# Recognizing a mixed polar and nonpolar surface on an SMI1/KNR4 family protein

The site on this SMI1/KNR4 family protein posed a problem of mixed chemistry. Its strands and flanking loops set nonpolar side chains among acids, arginines and exposed backbone, so a binder had to cover the greasy patches without leaving the polar groups short of partners.

Target sequence: MTTAQDSDEPLQLLMGLEVSAVSFVRDYVELHFDGPVLRALSDPVGVYGGREWRFPAPGSLELMHCYIGKTVDGYELDPGRILALDFGEDRFAIPLDSDSTGDPEAVHLVGVDKSGRTSDLGAMWIW

Starting minibinder, 92 residues: QIFKVGNPPLEEREALFNEVLEVMGGKFPHDLEMLFQLIFALNETDDEKLKERIIKRINKLIKRLKEVGISVKLVYNEKEGIYELIIKRLPQ

A model of the two together, with the target as the first chain:
């Protein structure tokens, strides 16, 4: 499976999926959708319950876990600027302009074929 | 034990992943998963700018894994025309 940096086609595959977990890994954050995983390699930002948050600022984790159980009903991809998912009036976004800080890519999407296995090692989209 | 990870057929990838993870003592599965995904993406894209971005992320992971006793080297295999990861556990 070949990756596409500027395509929003794979984000459509997240529409209607429910967040099953938020993972805080050493250097990155992941949204899990019971198979698909959206990996944020730059620090996410967003709005939840009308409150803006910015990871890892104080209070951000309190809001970020609340996305568990929420369903994706929109998305935005602005290449080189931002990748965002909408959950009604709430938003979870990953800045794409952080590659100037030495990070070569800001978002990975894996597992979209619904296999749910870590062995879904043939499908990866990178922004 | 030394592993080479290039661009194996899809059906072989999970078994190879599990073998490497076992040698790592079951540790750092998230980093190893990302590393595998990146090397496969590196060998499947023709976008040279994307390749440069992928290589930078791989090098960050290599550095991190070395700190915990796992040697990873990224090499280009001219004969096969692909990039390969050479993975081994360092002596403790």
């Amino acid at each position: 499976m070949t990756t596409a940096q500027d395509s929003d086609e794979p984000l459509q595959l997240l529409m209607g999926l429910e967040v099953s977990a938020v993972s805080f890994v050493r250097d990155y954050v992941e949204l899990h959708f019971d198979g698909p995983v959206l990996r944020a390699l730059s620090d996410p930002v967003g709005v939840y319950g009308g409150r803006e948050w910015r990871f890892p600022a104080p209070g951000s984790l309190e809001l970020m876990h609340c996305y568990i159980g929420k369903t994706v009903d929109g998305y935005e991809l602005d290449p080189g600027r931002i990748l965002a998912l909408d959950f009604g009036e709430d938003r979870f976004a990953i800045p794409l302009d952080s590659d100037s800080t030495g990070d070569p890519e800001a978002v990975h999407l894996v597992g979209v074929d619904k296999s749910g296995r870590t062995s879904d090692l043939g499908a990866m989209w990178i922004w | 034990q030394i592993f080479k990870v290039g661009n194996p057929p899809l059906e072989e990838r999970e078994a190879l992943f599990n073998e490497v993870l076992e040698v790592m003592g079951g540790k750092f599965p998230h980093d190893l998963e990302m590393l595998f995904q990146l090397i496969f993406a590196l060998n499947e894209t023709d976008d040279e700018k994307l390749k440069e971005r992928i290589i930078k992320r791989i090098n960050k992971l290599i550095k991190r894994l070395k700190e915990v006793g796992i040697s990873v080297k990224l090499v280009y295999n001219e004969k096969e025309g692909i990039y390969e990861l050479i993975i081994k556990r360092l002596p403790q």

All structures and changes in binding described here came from computation, not measurement. Each design was made from the best design so far and compared with it.

## 1. F28R

In silico, F28R raised affinity for the target. In a binder loop, Phe28 had rested against target Arg26. Arginine kept that contact but brought like charges together, and binder Asp31 lost its salt bridge to the same target residue. The contacts did not explain the gain, but F28R was carried forward.

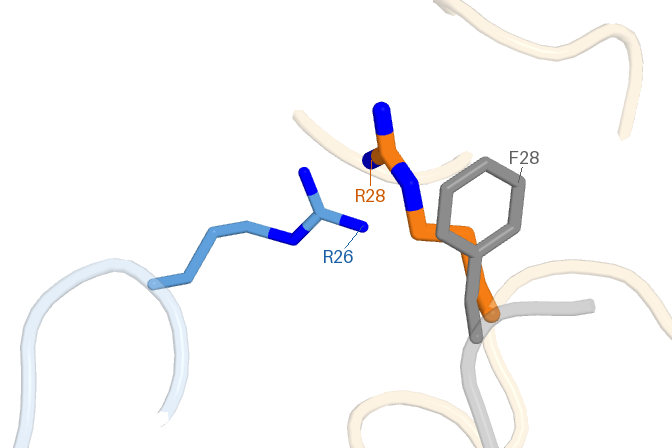
F28R beside target Arg26, with the old side chain gray, the new one orange and the target blue. Here and below, any dashes link polar atoms that lie close in one sampled model; the text goes by what most predictions agree on, which may be fewer bonds.

## 2. L38F, F40W and L50F

The variant with L38F, F40W and L50F was predicted to bind far more weakly than the best design so far. Leu38 and Phe40 in binder helix 2 and Leu50 in helix 3 had covered target Met124, Leu121 and Ile126, respectively. The variant could not be placed reliably on the target. Three larger side chains may have crowded the interface, though none could be blamed individually.

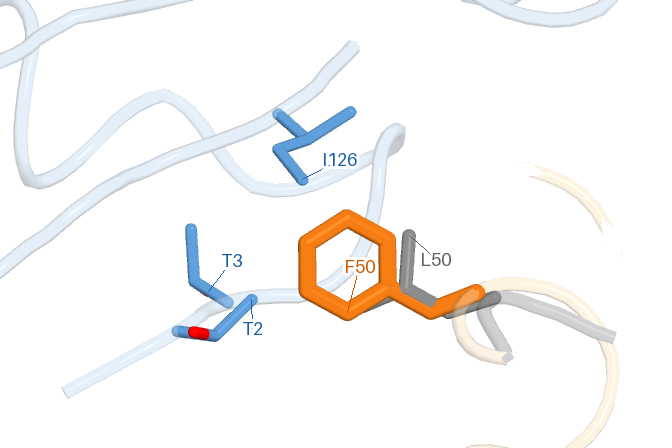
L50F, laid onto the earlier design's pose, with target Thr2, Thr3 and Ile126.

## 3. R13P

When R13P was made, predicted binding was poorer. Arg13, in binder helix 1, had lain against target Leu121 and hydrogen-bonded to its backbone. Proline instead met target Ser119 and Asp120, with a backbone hydrogen bond to the serine. Binder Phe17 also left target Leu121, and binder Gln37 lost its bond to the backbone of target Asp120. Proline cannot donate a hydrogen bond and may also have disturbed the helix.

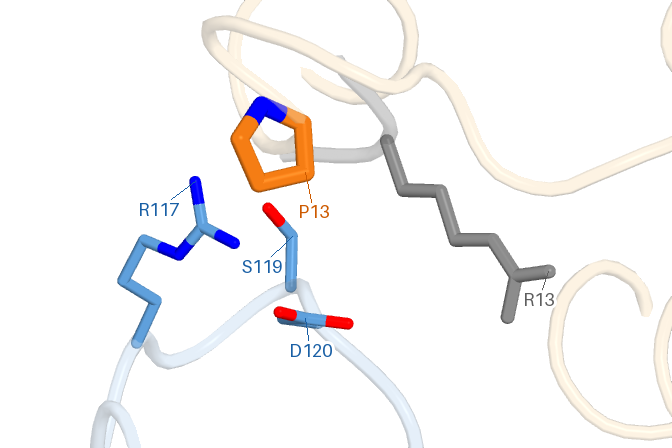
R13P with target Arg117, Ser119 and Asp120, the old binder laid onto the new pose.

## 4. R53K

With R53K installed, the design was modelled as an equivalent binder. Arg53, in binder helix 3, had hydrogen-bonded to the target backbone at Pro104 and Trp127. Lysine stayed against the proline and bonded to target Gln5 instead, suggesting that another long, cationic donor could serve. Arginine was retained.

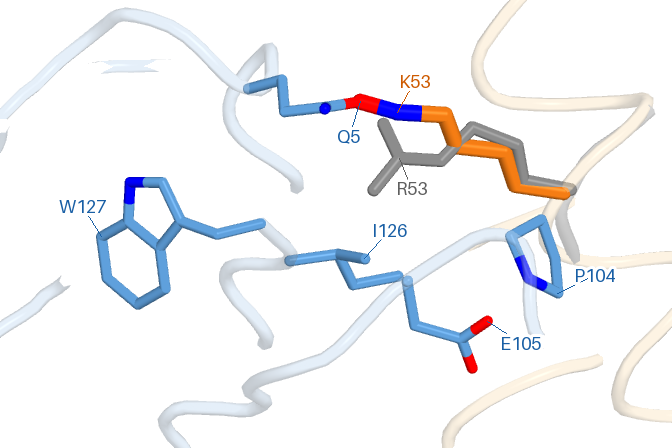
R53K with target Gln5, Pro104 and Trp127.

## 5. Q37Y, R53Q and K60H

In silico, Q37Y, R53Q and K60H together lowered affinity sharply. Gln37, in binder helix 2, had touched target Val110 and Met124 while hydrogen-bonding to target Arg39 and the Asp120 backbone. In helix 3, Arg53 had held the target backbone and Lys60 had paired with target Asp103. No dependable complex emerged, so added bulk could not be separated from the loss of two positive charges.

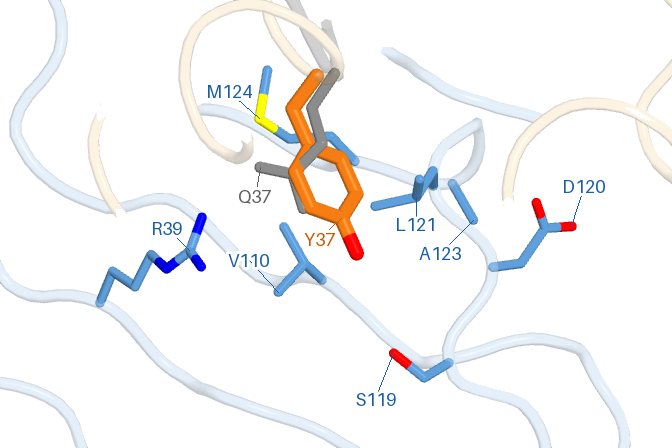
Q37Y with target Arg39, Val110, Asp120 and Met124.

## 6. Q37H

The Q37H variant had weaker computed binding than the best design so far. Histidine preserved the glutamine's partners and added target Leu121, while binder Asp31 gained a hydrogen bond to target Tyr28. These contacts did not account for the decline. Perhaps a rigid ring met the same partners with poorer geometry than a flexible amide.

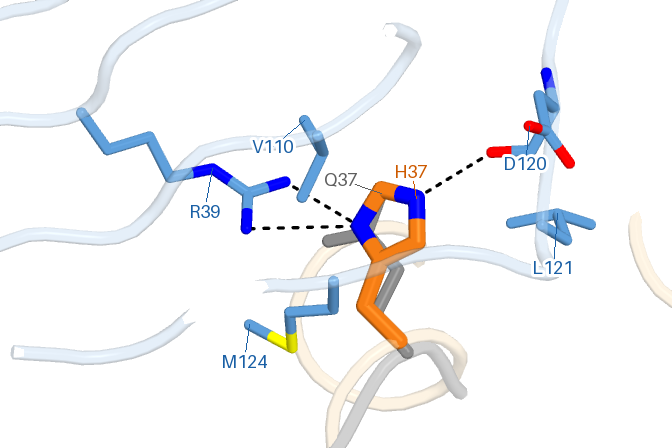
Q37H with target Arg39, Val110, Asp120, Leu121 and Met124.

## 7. E33K

Once E33K was made, binding was expected to be better. Glu33, in binder helix 2, had hydrogen-bonded to the backbone of target Asp120, placing one acid near another. Lysine formed a salt bridge with that aspartate and lay along both it and target Leu121, so replacing repulsion with attraction probably supplied the gain.

Nearby, binder Glu14 approached the same two residues as binder Phe17 lost touch with the leucine, and binder Asp31 bonded to target Tyr28. E33K was carried forward.

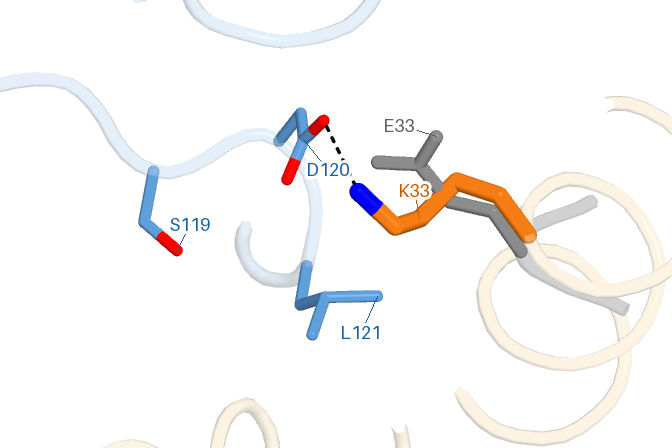
E33K with target Ser119, Asp120 and Leu121.

## 8. D31T, L50Q and R53H

With D31T, L50Q and R53H installed, the design was predicted to be a far inferior binder. In helix 2, Thr31 lost the aspartate's hydrogen bond to target Tyr28. In helix 3, Gln50 only grazed target Ile126, which leucine had covered, and His53 touched target Pro104 without arginine's bonds to the backbone. Binder Arg28 and Gln37 also lost some packing. The losses may have been cumulative, but none was isolated.

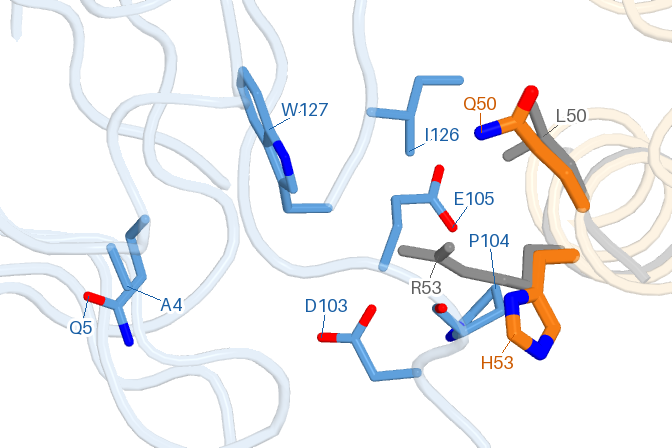
R53H and L50Q with target Ala4, Pro104, Ile126 and Trp127.

## 9. R13T, D31A and R53H

In silico, combining R13T, D31A and R53H greatly lowered affinity. Binder Thr13 still touched target Leu121 but no longer bonded to its backbone, binder Ala31 scarcely reached target Tyr28, and binder His53 again merely leaned on target Pro104. Each shorter side chain gave up hydrogen bonding. The overlap with design 8 cast suspicion on positions 31 and 53 without distinguishing them.

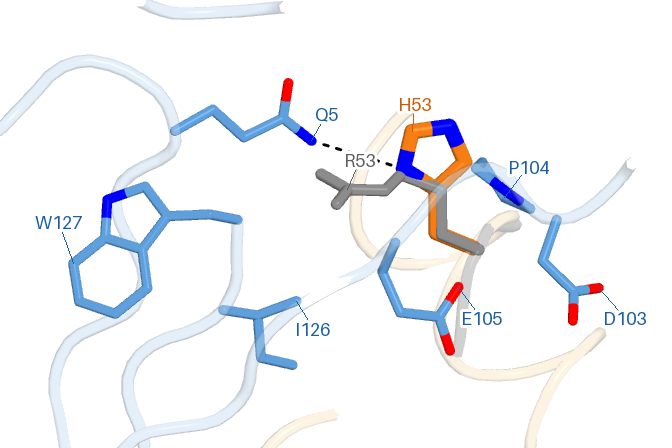
R53H with target Gln5, Pro104 and Trp127.

## 10. R13L, L38F and R57F

For the variant with R13L, L38F and R57F, modelled binding was much weaker than that of the best design so far. Arg57, in binder helix 3, had lain against target Leu41 and formed a salt bridge with target Glu105, a pairing unavailable to phenylalanine. The binder also lost a side-chain donor at position 13 and gained bulk at position 38, beside target Met124. Any of these might have mattered, but no trustworthy arrangement of the complex was obtained.

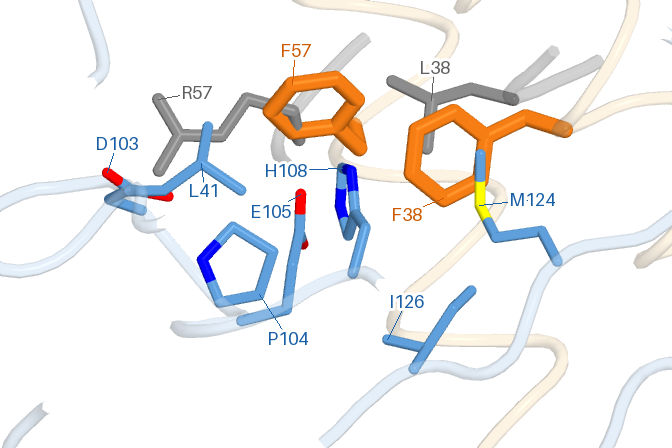
R57F and L38F with target Leu41, Glu105 and Met124.

## 11. R13K, E44D and R64Q

When R13K, E44D and R64Q were made, predicted binding improved. Binder Lys13 kept arginine's packing and hydrogen bond at target Leu121. In helix 2, Asp44 touched target Met1, whereas glutamate had bonded to target Thr2. In helix 3, Gln64 replaced a salt bridge to target Asp27 with a hydrogen bond and removed a positive charge near target Arg26. A neutral amide may suit such adjacent opposite charges, although the credit could not be divided. All three mutations were carried forward.

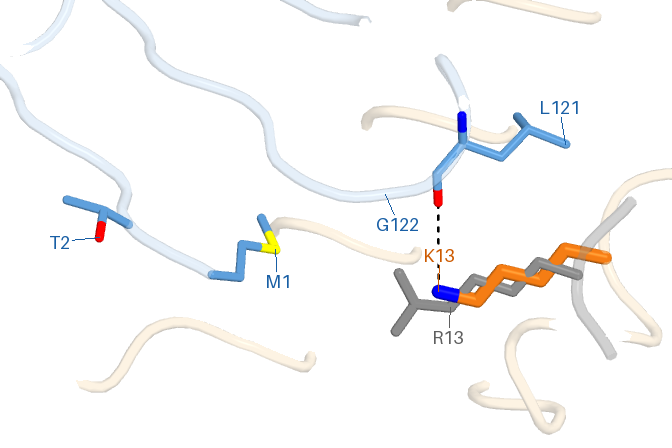
R13K with target Met1, Thr2, Leu121 and Gly122.

## 12. Q37Y

With Q37Y installed alone, the design was computed to be a far poorer binder. Tyrosine lay against target Val110, Leu121 and Met124 and bonded to target Asp120 and the Leu121 backbone, but lost glutamine's bond to target Arg39. Binder Glu14, Asp31 and Ala41 lost contacts while Phe17 and Lys56 gained them. Since histidine had kept the bond to the arginine and still fared worse, ring size and rigidity seemed the likelier common cause.

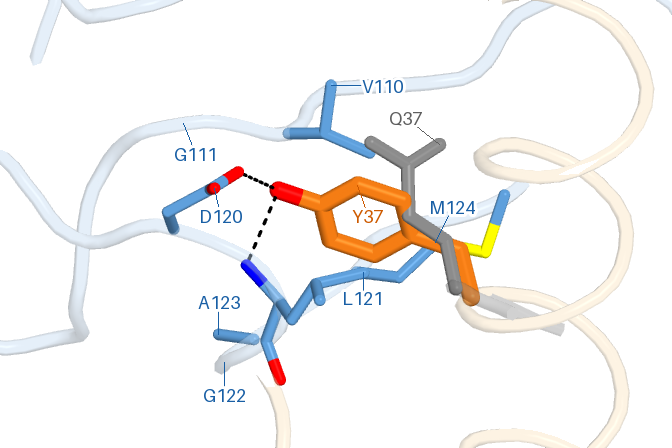
Q37Y with target Val110, Asp120, Leu121 and Met124.

## 13. E14V

In silico, E14V lowered affinity. Glu14, in binder helix 1, had rested on target Leu121 despite the nearby negative charge of target Asp120. Valine removed that repulsion but only brushed target Ser119 and Leu121. Reach may have mattered more than charge here, and valine's branched side chain is also less suited to a helix.

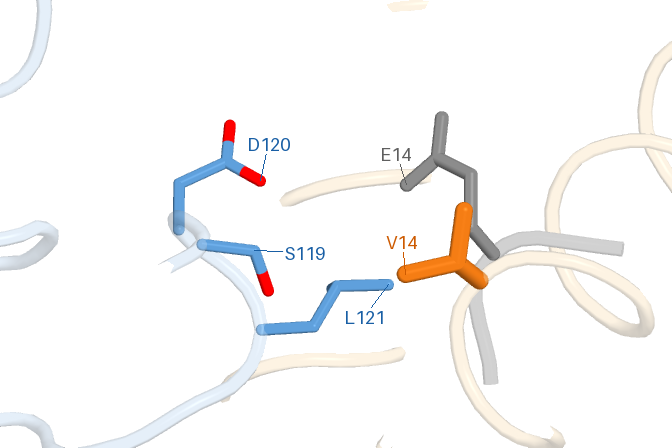
E14V with target Ser119, Asp120 and Leu121.

## 14. M34F

The M34F variant had predicted binding on par with that of the best design so far. In binder helix 2, both side chains nestled among target Tyr28, Arg39, Leu41 and His108, suggesting room for a ring. Binder His30 gained hydrogen bonds while Asp31 lost one, and binder Leu38 and Arg57 lost some packing. These shifts may have cancelled, and methionine stayed.

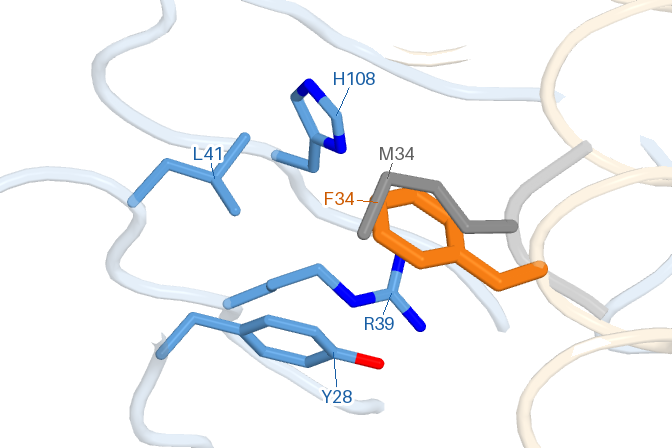
M34F with target Tyr28, Arg39, Leu41 and His108.

## 15. L50N

When L50N was made, binding was expected to be comparable. Binder Leu50 had touched target Thr3, Gln5 and Ile126, whereas asparagine only skimmed target Thr3 and Ala4. Either the leucine's packing contributed little, or a new contact between binder Lys56 and target Pro104 compensated. The mutation was not kept.

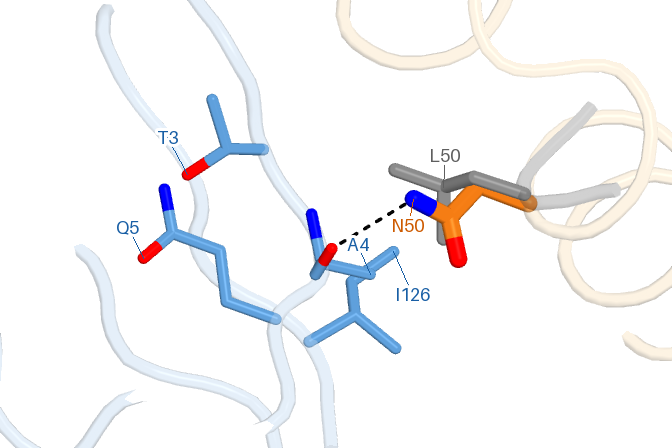
L50N with target Thr3, Ala4, Gln5 and Ile126.

## 16. E67K

With E67K installed, the design was predicted to be an equivalent binder. Neither side chain at this helix 3 position made lasting contact with the target, which probably explained why reversing the charge mattered so little. Binder Gln64 lost its bond to target Asp27, while binder Ala41 and Leu50 gained packing near the target's amino terminus. Glutamate was retained.

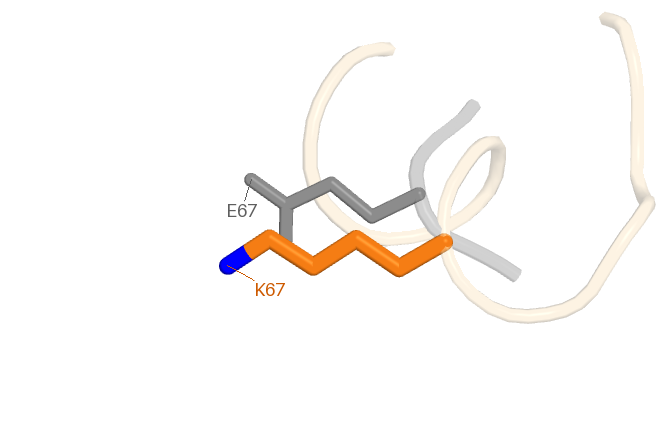
E67K, with no target residue close enough to be drawn.

## 17. K33E

In silico, the reversion K33E lowered affinity sharply. The salt bridge to target Asp120 vanished, glutamate hardly reached target Thr118 and Leu121, and binder Lys13 and Glu14 lost their packing on that leucine. Together with design 7, this supported a preference for positive charge at binder position 33.

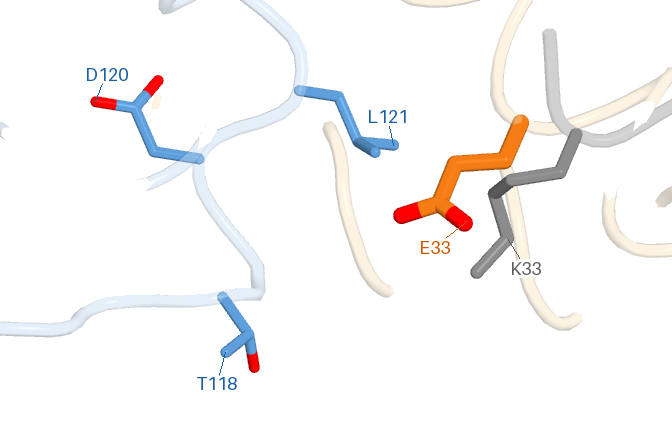
K33E with target Thr118, Asp120 and Leu121.

## What the target asked of a binder

The best design overall was design 11, which carried R13K, F28R, E33K, E44D and R64Q and was predicted to bind far better than the start.

Final sequence: QIFKVGNPPLEEKEALFNEVLEVMGGKRPHDLKMLFQLIFALNDTDDEKLKERIIKRINKLIKQLKEVGISVKLVYNEKEGIYELIIKRLPQ

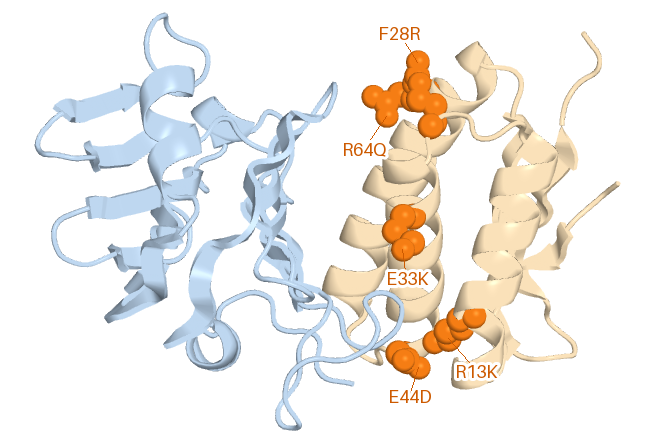
The final complex, with the target pale blue, the binder pale orange and side chains that differ from the start as orange spheres.

The predictions favored an interface centred on binder helix 2, with lysine at position 33 to pair with target Asp120, slender glutamine at 37 among target Arg39, Val110 and Met124, and methionine or phenylalanine at 34. In helix 1 they favored side chains long enough to engage target Leu121: lysine or arginine at 13 and glutamate at 14. Arginine was preferred to phenylalanine at 28, for unclear reasons, and either arginine or lysine served at 53. Position 50 tolerated asparagine, and position 67 a reversed charge.

Support for binder Asp31, Leu38, Phe40, Asp44, Arg57, Lys60 and Gln64 was less direct, coming only from combined mutations. The predictions argued against an acid at 33, a ring at 37, proline at 13 and valine at 14, and against enlarging several nonpolar side chains or stripping several hydrogen-bond partners at once.